# Editing a minibinder against a ribonuclease P protein

Our target is the ribonuclease P protein component from Candidatus Magasanikbacteria.

Target sequence: MLTDQYRLKKVRDFNMLMERGRWAGGALFTVKWLKLADPGIRLPKAIGAGPELKKFIEQLRFAFVVGLKVSKKAVERNRLKRQMREVVRLMIKDGRVKSGFYVMVVAKGEALGKEYGKIEKEIEGLLKRIGVAS

Starting minibinder: DEDEDLSEEEYERRLQFAADFVPYLYEYFKERGKPGAGIYAPKSEEAQEMADEAYKEFLEIKKEQQ

Co-folded model of the target and the binder:
């Protein structure tokens, strides 16, 4: 299970991603992502200089989204979300994901019912394309 | 206040909003003859500006539906 430290959950951080993030699409997923060192990012008021700024821009957080248009069955949506989280968890465990990003991964209808290996390949490919993963 | 965590209800609401936007975004690019290049080109400033325009339009649509 991907730990809570990697969960996008603060109001400010979600707003930053939605307002300033970039989009990229693949066959099964679309991502919205934000590089936290981007000079256009307004710093939270609690962030000082030096060490606190460095800690902020080195964060790594994800959100995983499976909408009702993908499936009306919660069991199916939750299974897909678990598969998406597991791909990212293993990539982080293996040291393949760079710090300094907020990332939202949105499933397309084509992702429903796909085997784990195809979900893995598509998410890994997208994260590599946008420079979040190596 | 912005340092607060989203409630689970508000979190899910915001995720659903993003989920609704993605099909809209794909149609937006498709109607303009750019279904693959626009979405699959993360380094294209033109594509990102176009996506930002789509998002602003989607926000206006949702505001009018309130």

Every structure here is predicted, and every verdict on binding comes from scoring those models rather than from measurement.

## Trial 1: p.Gly38Leu

We begin with p.Gly38Leu, which is predicted to strengthen binding. The binder's loop glycine has no lasting contact, whereas Leu38 forms a backbone hydrogen bond with target Gly25. Binder Ile39 gives up that role, and Tyr40 lets go of target Gly25 and Gly26. Farther away, binder Asp5 gains a salt bridge to target Lys9. Leucine, being less flexible than glycine, may settle the loop in a new register. This becomes the baseline.

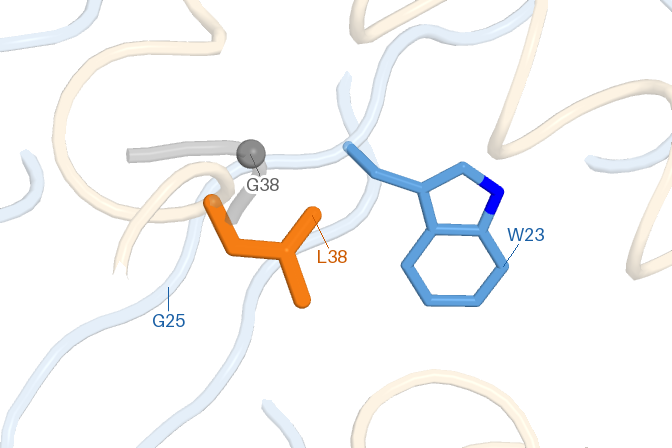
The p.Gly38Leu edit beside target Trp23 and Gly25, with the old side chain gray, the new one orange and target residues blue. These views use one predicted model apiece and draw its polar contacts as dashes; only those that persist from model to model count as bonds in the text.

## Trial 2: p.Asp3Asn and p.Ala18Pro

Together, p.Asp3Asn and p.Ala18Pro score far below the baseline, and the binder can no longer be placed reliably. In the baseline, its Asp3 pairs with target Arg12 and hydrogen-bonds to Lys10, while its Ala18 rests against target Met104. Asparagine removes a charge, and proline may disrupt the first helix. We cannot separate those effects.

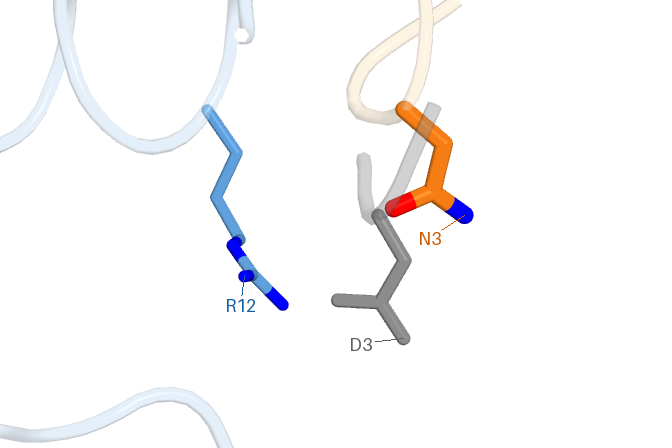
The p.Asp3Asn edit with target Arg12.

## Trial 3: p.Glu8Gln

With p.Glu8Gln, the modelled interaction is essentially unchanged. Glu8, in the binder's first helix, forms a salt bridge with target Arg7; neutral glutamine finds no regular partner. Binder Tyr11 also loses hold of target Arg7 and Leu8. That bridge looks dispensable, and we keep the baseline.

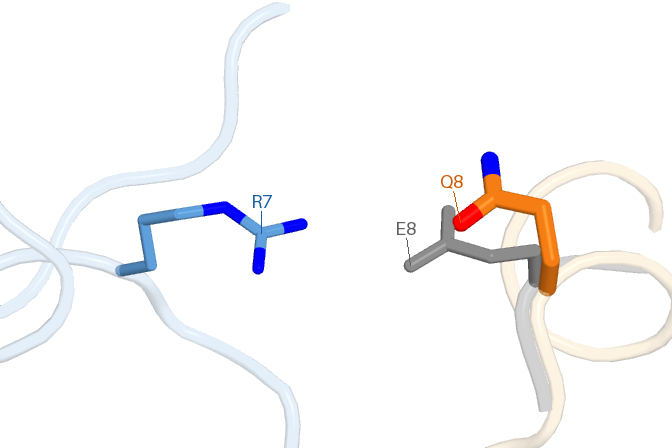
The p.Glu8Gln edit with target Arg7.

## Trial 4: p.Ala19Lys

Next, p.Ala19Lys is predicted to destabilize the complex severely. Ala19, on the binder's first helix, only grazes target Val65, Gly67 and Val106. Lysine presses against Val65 and Gly67, while binder Tyr11 loses its hydrogen bond to the backbone of target Leu8. So why doesn't more contact help? A long, charged side chain probably fits poorly on this nonpolar patch. Alanine stays.

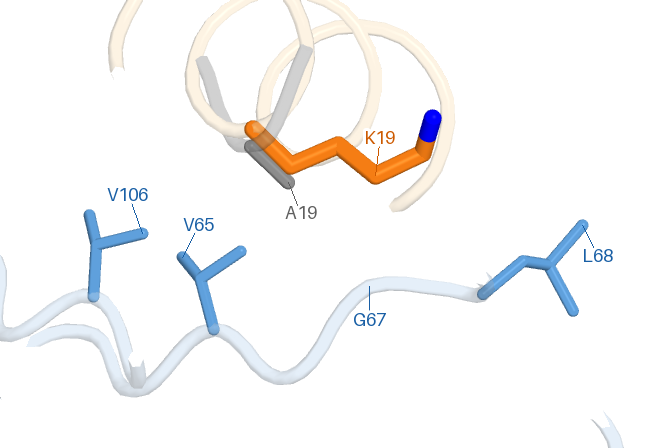
The p.Ala19Lys edit among target Val65, Gly67, Leu68 and Val106.

## Trial 5: p.Glu45Asp

The edit p.Glu45Asp scores level with the baseline. From the binder's second helix, either acid forms a salt bridge with target Arg22, so the shorter reach seems sufficient. With no gain, we retain glutamate.

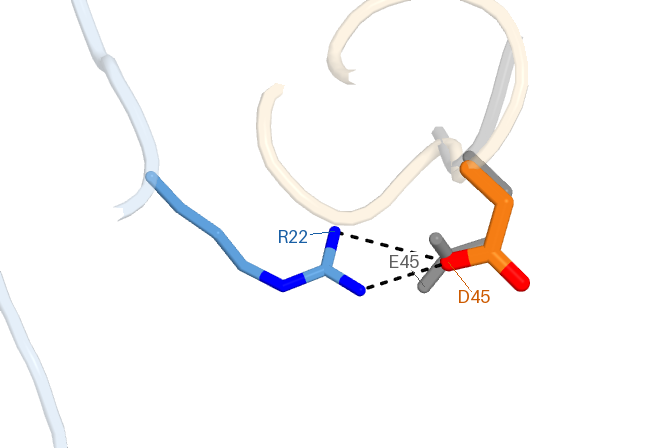
The p.Glu45Asp edit with target Arg22.

## Trial 6: p.Ile39Gln and p.Tyr40Ala

Under p.Ile39Gln and p.Tyr40Ala, the modelled interaction gets much weaker. Binder Ile39 merely brushes target Gly25 and Arg129, Tyr40 has no persistent contact, and neither replacement engages the target. Binder Pro42 also leaves target Arg129. These small changes don't explain so large a drop. Perhaps the original bulky residues support the loop's shape, and both stay.

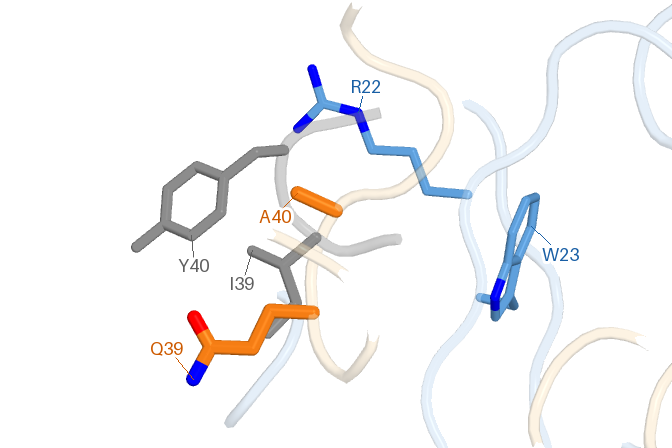
The p.Ile39Gln and p.Tyr40Ala edits with target Arg22 and Trp23, the old binder laid onto the new pose.

## Trial 7: p.Glu8Asn

For p.Glu8Asn, predicted binding holds steady. Like glutamine, asparagine at binder position 8 gives up the salt bridge to target Arg7 and puts nothing in its place. The two amides agree: this charge seems optional. The baseline stands.

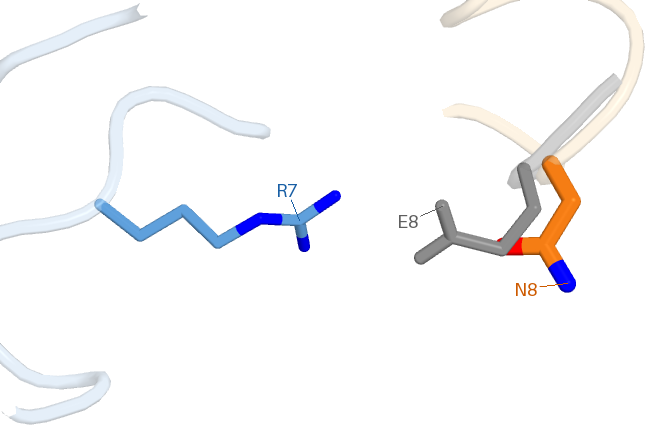
The p.Glu8Asn edit with target Arg7.

## Trial 8: p.Glu2Ile

Near the binder's N terminus, p.Glu2Ile scores about the same as the baseline. Side-chain contact moves from target Arg12 to Val11, a natural partner for isoleucine, while the backbone hydrogen bond with Arg12 survives. The main chain may be what matters here. We leave Glu2 in place.

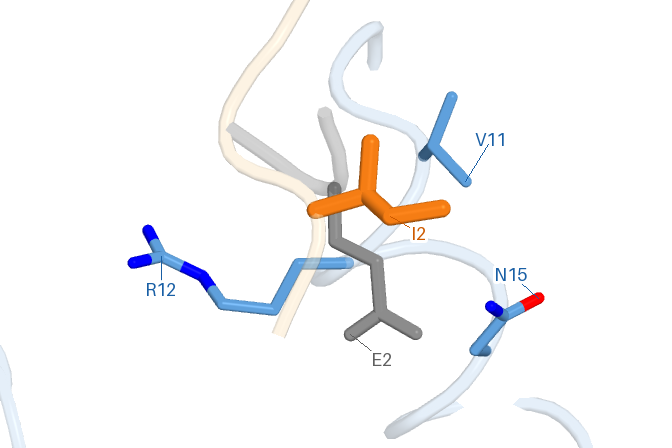
The p.Glu2Ile edit near target Val11, Arg12 and Asn15.

## Trial 9: p.Leu25Lys

We see no appreciable change in predicted binding with p.Leu25Lys. Both residues lie against target Trp23 from the binder's first helix, lysine presumably using its hydrocarbon stem. Binder Tyr26 loses target Thr30 and Lys108, while binder Leu15, Gln16 and Ala19 gain contacts. These shifts may cancel, and the edit is not kept.

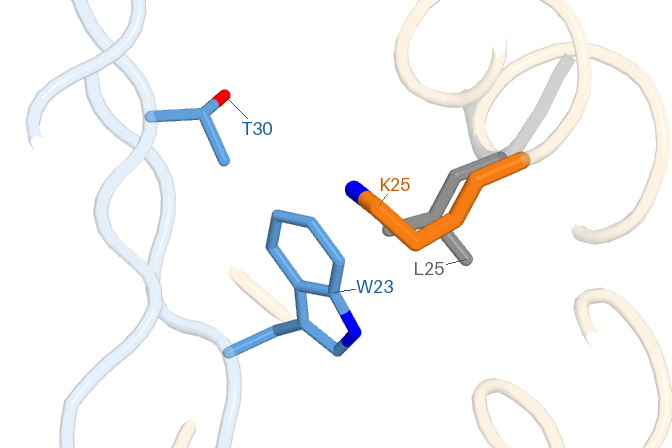
The p.Leu25Lys edit with target Trp23 and Thr30.

## Trial 10: p.Leu6Val

The edit p.Leu6Val is predicted to leave the complex about as stable. In the binder's opening loop, valine preserves leucine's backbone hydrogen bond with target Lys9 and its packing against Lys9, Val11 and Phe14, and it adds Lys10. A smaller hydrophobic residue apparently serves equally well, so the baseline remains.

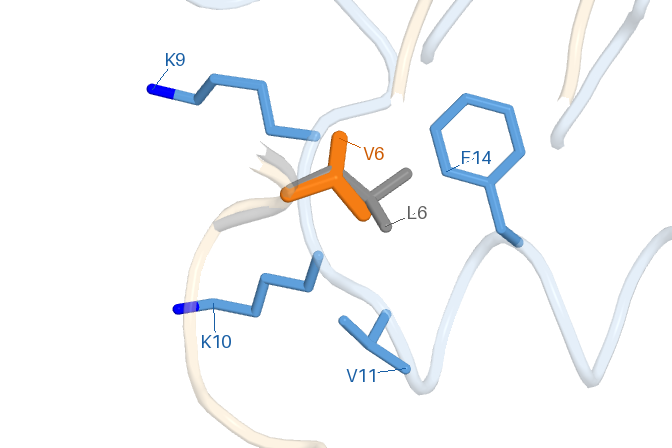
The p.Leu6Val edit among target Lys9, Lys10, Val11 and Phe14.

## Trial 11: p.Asp5Asn and p.Gln48Phe

Combining p.Asp5Asn with p.Gln48Phe is predicted to weaken binding drastically, and no trustworthy arrangement of the complex emerges. In the baseline, binder Asp5 forms salt bridges with target Lys9 and Lys10. Gln48, in the binder's second helix, leans on target Arg22 and hydrogen-bonds to the Trp23 backbone. Asparagine lacks the charge, and phenylalanine's side chain cannot make that bond. Either loss could be responsible, and we discard both edits.

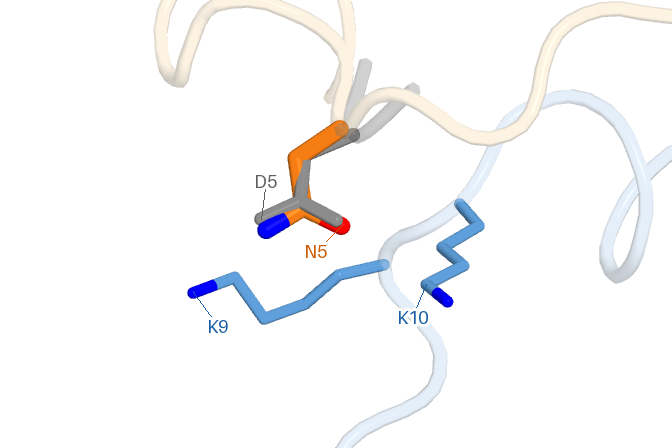
The p.Asp5Asn edit with target Lys9 and Lys10.

## Trial 12: p.Glu2Asp and p.Ser44Ala

The pair p.Glu2Asp and p.Ser44Ala scores on a par with the baseline. Binder Asp2 keeps the packing and backbone hydrogen bond with target Arg12 and also reaches Val11, again suggesting that the side chain is negotiable. Binder loop residue Ser44 only skims target Arg22, so alanine has little to lose. Neither is adopted.

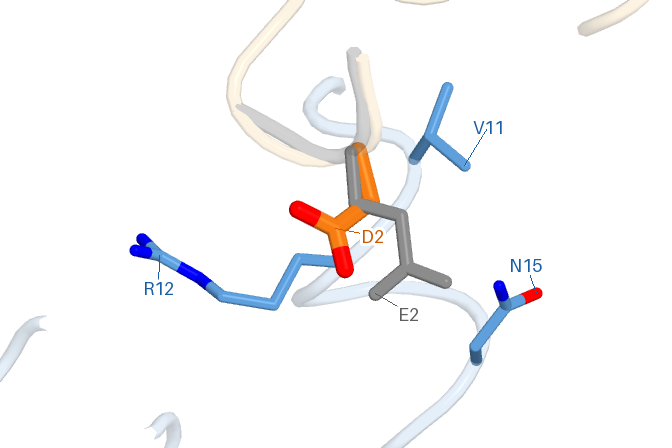
The p.Glu2Asp edit near target Val11, Arg12 and Asn15.

## Trial 13: p.Tyr55Ile

With p.Tyr55Ile, the modelled interaction is about as strong as before. Tyr55, in the binder's second helix, sits against target Met18, and the shorter isoleucine loses that contact. It appears not to be essential, but the baseline keeps its tyrosine.

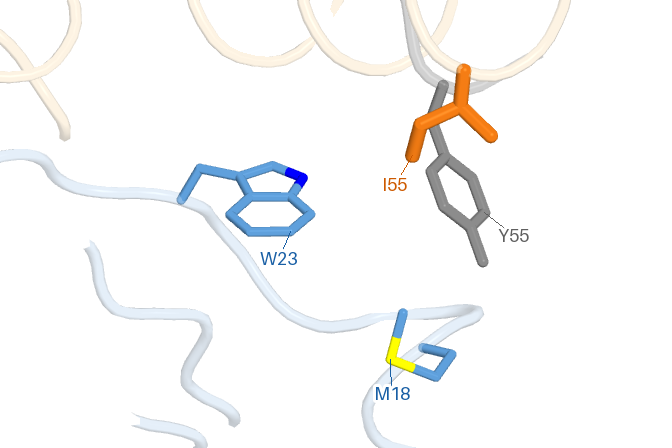
The p.Tyr55Ile edit with target Met18 and Trp23.

## Trial 14: p.Arg14Tyr and p.Pro42Met

Jointly, p.Arg14Tyr and p.Pro42Met are predicted to destabilize the complex. In the binder's first helix, Tyr14 retains arginine's contact with target Phe14 but not its hydrogen bond to Asn15. In the binder's loop, Met42 trades target Ala24 for Trp33, keeps Arg129 and Ile130, and adds a backbone hydrogen bond to Arg22. The lost bond to Asn15 is a plausible cause, though the paired edits leave that open. Both are dropped.

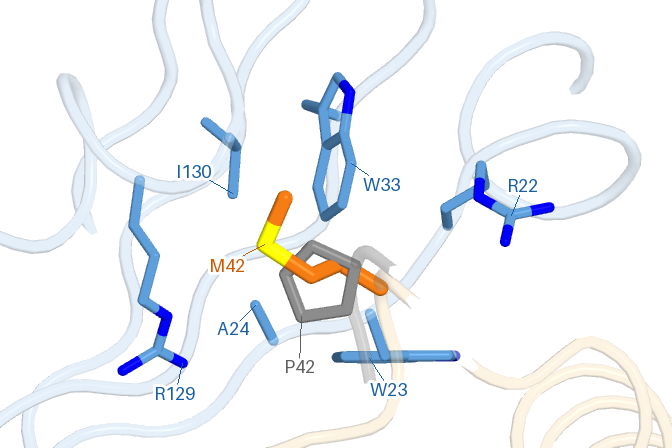
The p.Pro42Met edit among target Arg22, Trp23, Ala24, Trp33, Arg129 and Ile130.

## Trial 15: p.Pro42Asn and p.Ser44Asn

Predicted binding hardly moves with p.Pro42Asn and p.Ser44Asn. Binder Asn42 loses target Ala24, stays against Arg129 and Ile130, and hydrogen-bonds to Arg22 and the Arg129 backbone. Binder Asn44 loses serine's faint contact with Arg22. Proline thus seems replaceable, at least in this pairing, but we carry neither edit forward.

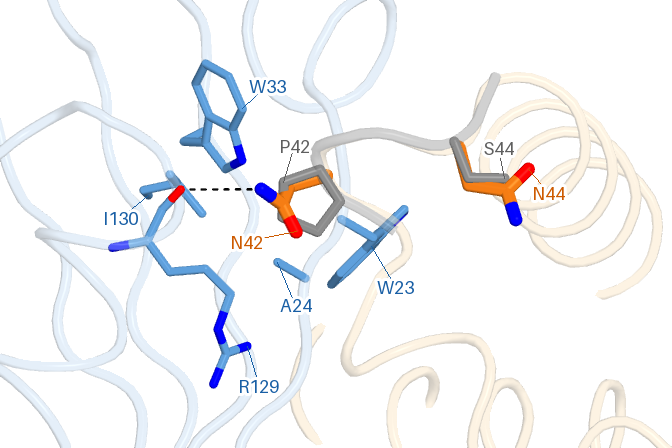
The p.Pro42Asn and p.Ser44Asn edits near target Trp23, Ala24, Trp33, Arg129 and Ile130.

## Trial 16: p.Asp5Glu and p.Tyr55Trp

With p.Asp5Glu and p.Tyr55Trp, the modelled interaction gets stronger. Binder Glu5 keeps the packing and salt bridge with target Lys9 but loses the bridge to Lys10. Binder Trp55, like tyrosine, rests on target Met18.

Elsewhere, binder Leu15 gains target Met104, and binder Gln16 touches target Gly67 and hydrogen-bonds to the Val66 backbone. Some contacts fade, including binder Ala51 with target Trp23. The longer acid or the broader ring may help seat the first helix, but we can't credit either alone. Both join the baseline.

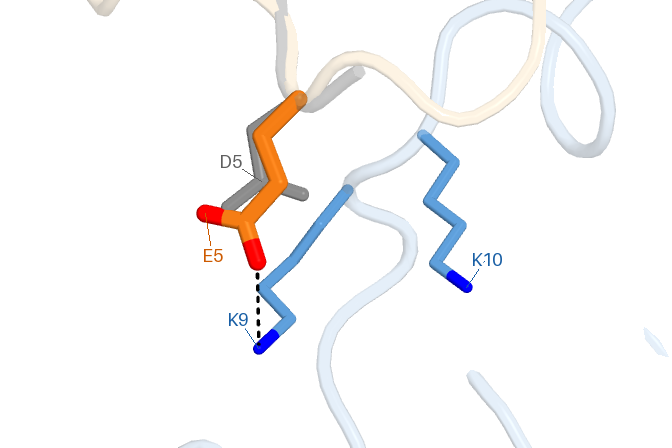
The p.Asp5Glu edit with target Lys9 and Lys10.

## The resulting design

The best design carries p.Asp5Glu, p.Gly38Leu and p.Tyr55Trp. It scores far above the starting binder, and its interface is predicted with confidence.

Final sequence: DEDEELSEEEYERRLQFAADFVPYLYEYFKERGKPGALIYAPKSEEAQEMADEAWKEFLEIKKEQQ

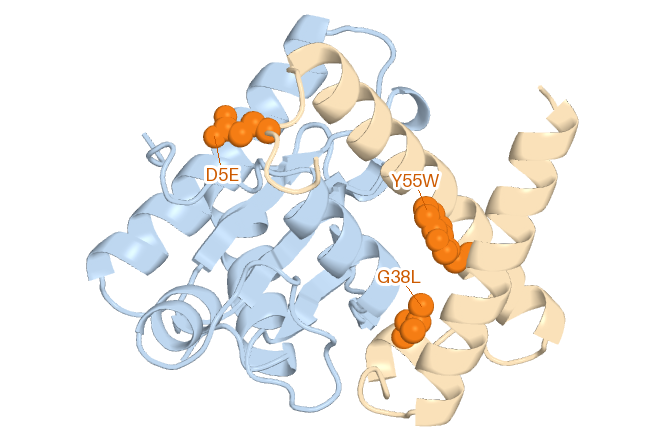
The whole final complex, with the target pale blue, the binder pale orange and side chains that differ from the start as orange spheres.

## What this target wants

The predictions favor an acidic opening loop running along target Lys9 to Arg12. Binder positions 2, 4 and 6 supply backbone hydrogen bonds, positions 3 and 5 supply negative charge, and position 6 offers a hydrophobic side chain to target Val11 and Phe14.

In the first helix, they favor a nonpolar face. Binder Leu15, Ala18, Ala19 and Val22 cover target Val65, Met104 and Val106, while binder Phe21 and Leu25 meet target Trp23. Binder Arg14, Gln16 and Tyr26 add hydrogen bonds.

Further along, the models favor binder Leu38 beside target Trp23 and Gly25, an acid at 45 for target Arg22, and glutamine at 48 for the target's Trp23 backbone. Tryptophan at 55 against target Met18 is favored in company with binder Glu5.

Binder positions 2, 8, 25 and 44 tolerate the replacements tried. The clearest thing to avoid is lysine at 19. On the evidence of paired edits only, the predictions also caution against proline at 18, neutralizing 3 or 5, replacing Arg14 or Gln48 with an aromatic residue, and stripping the hydrophobic side chains from 39 and 40.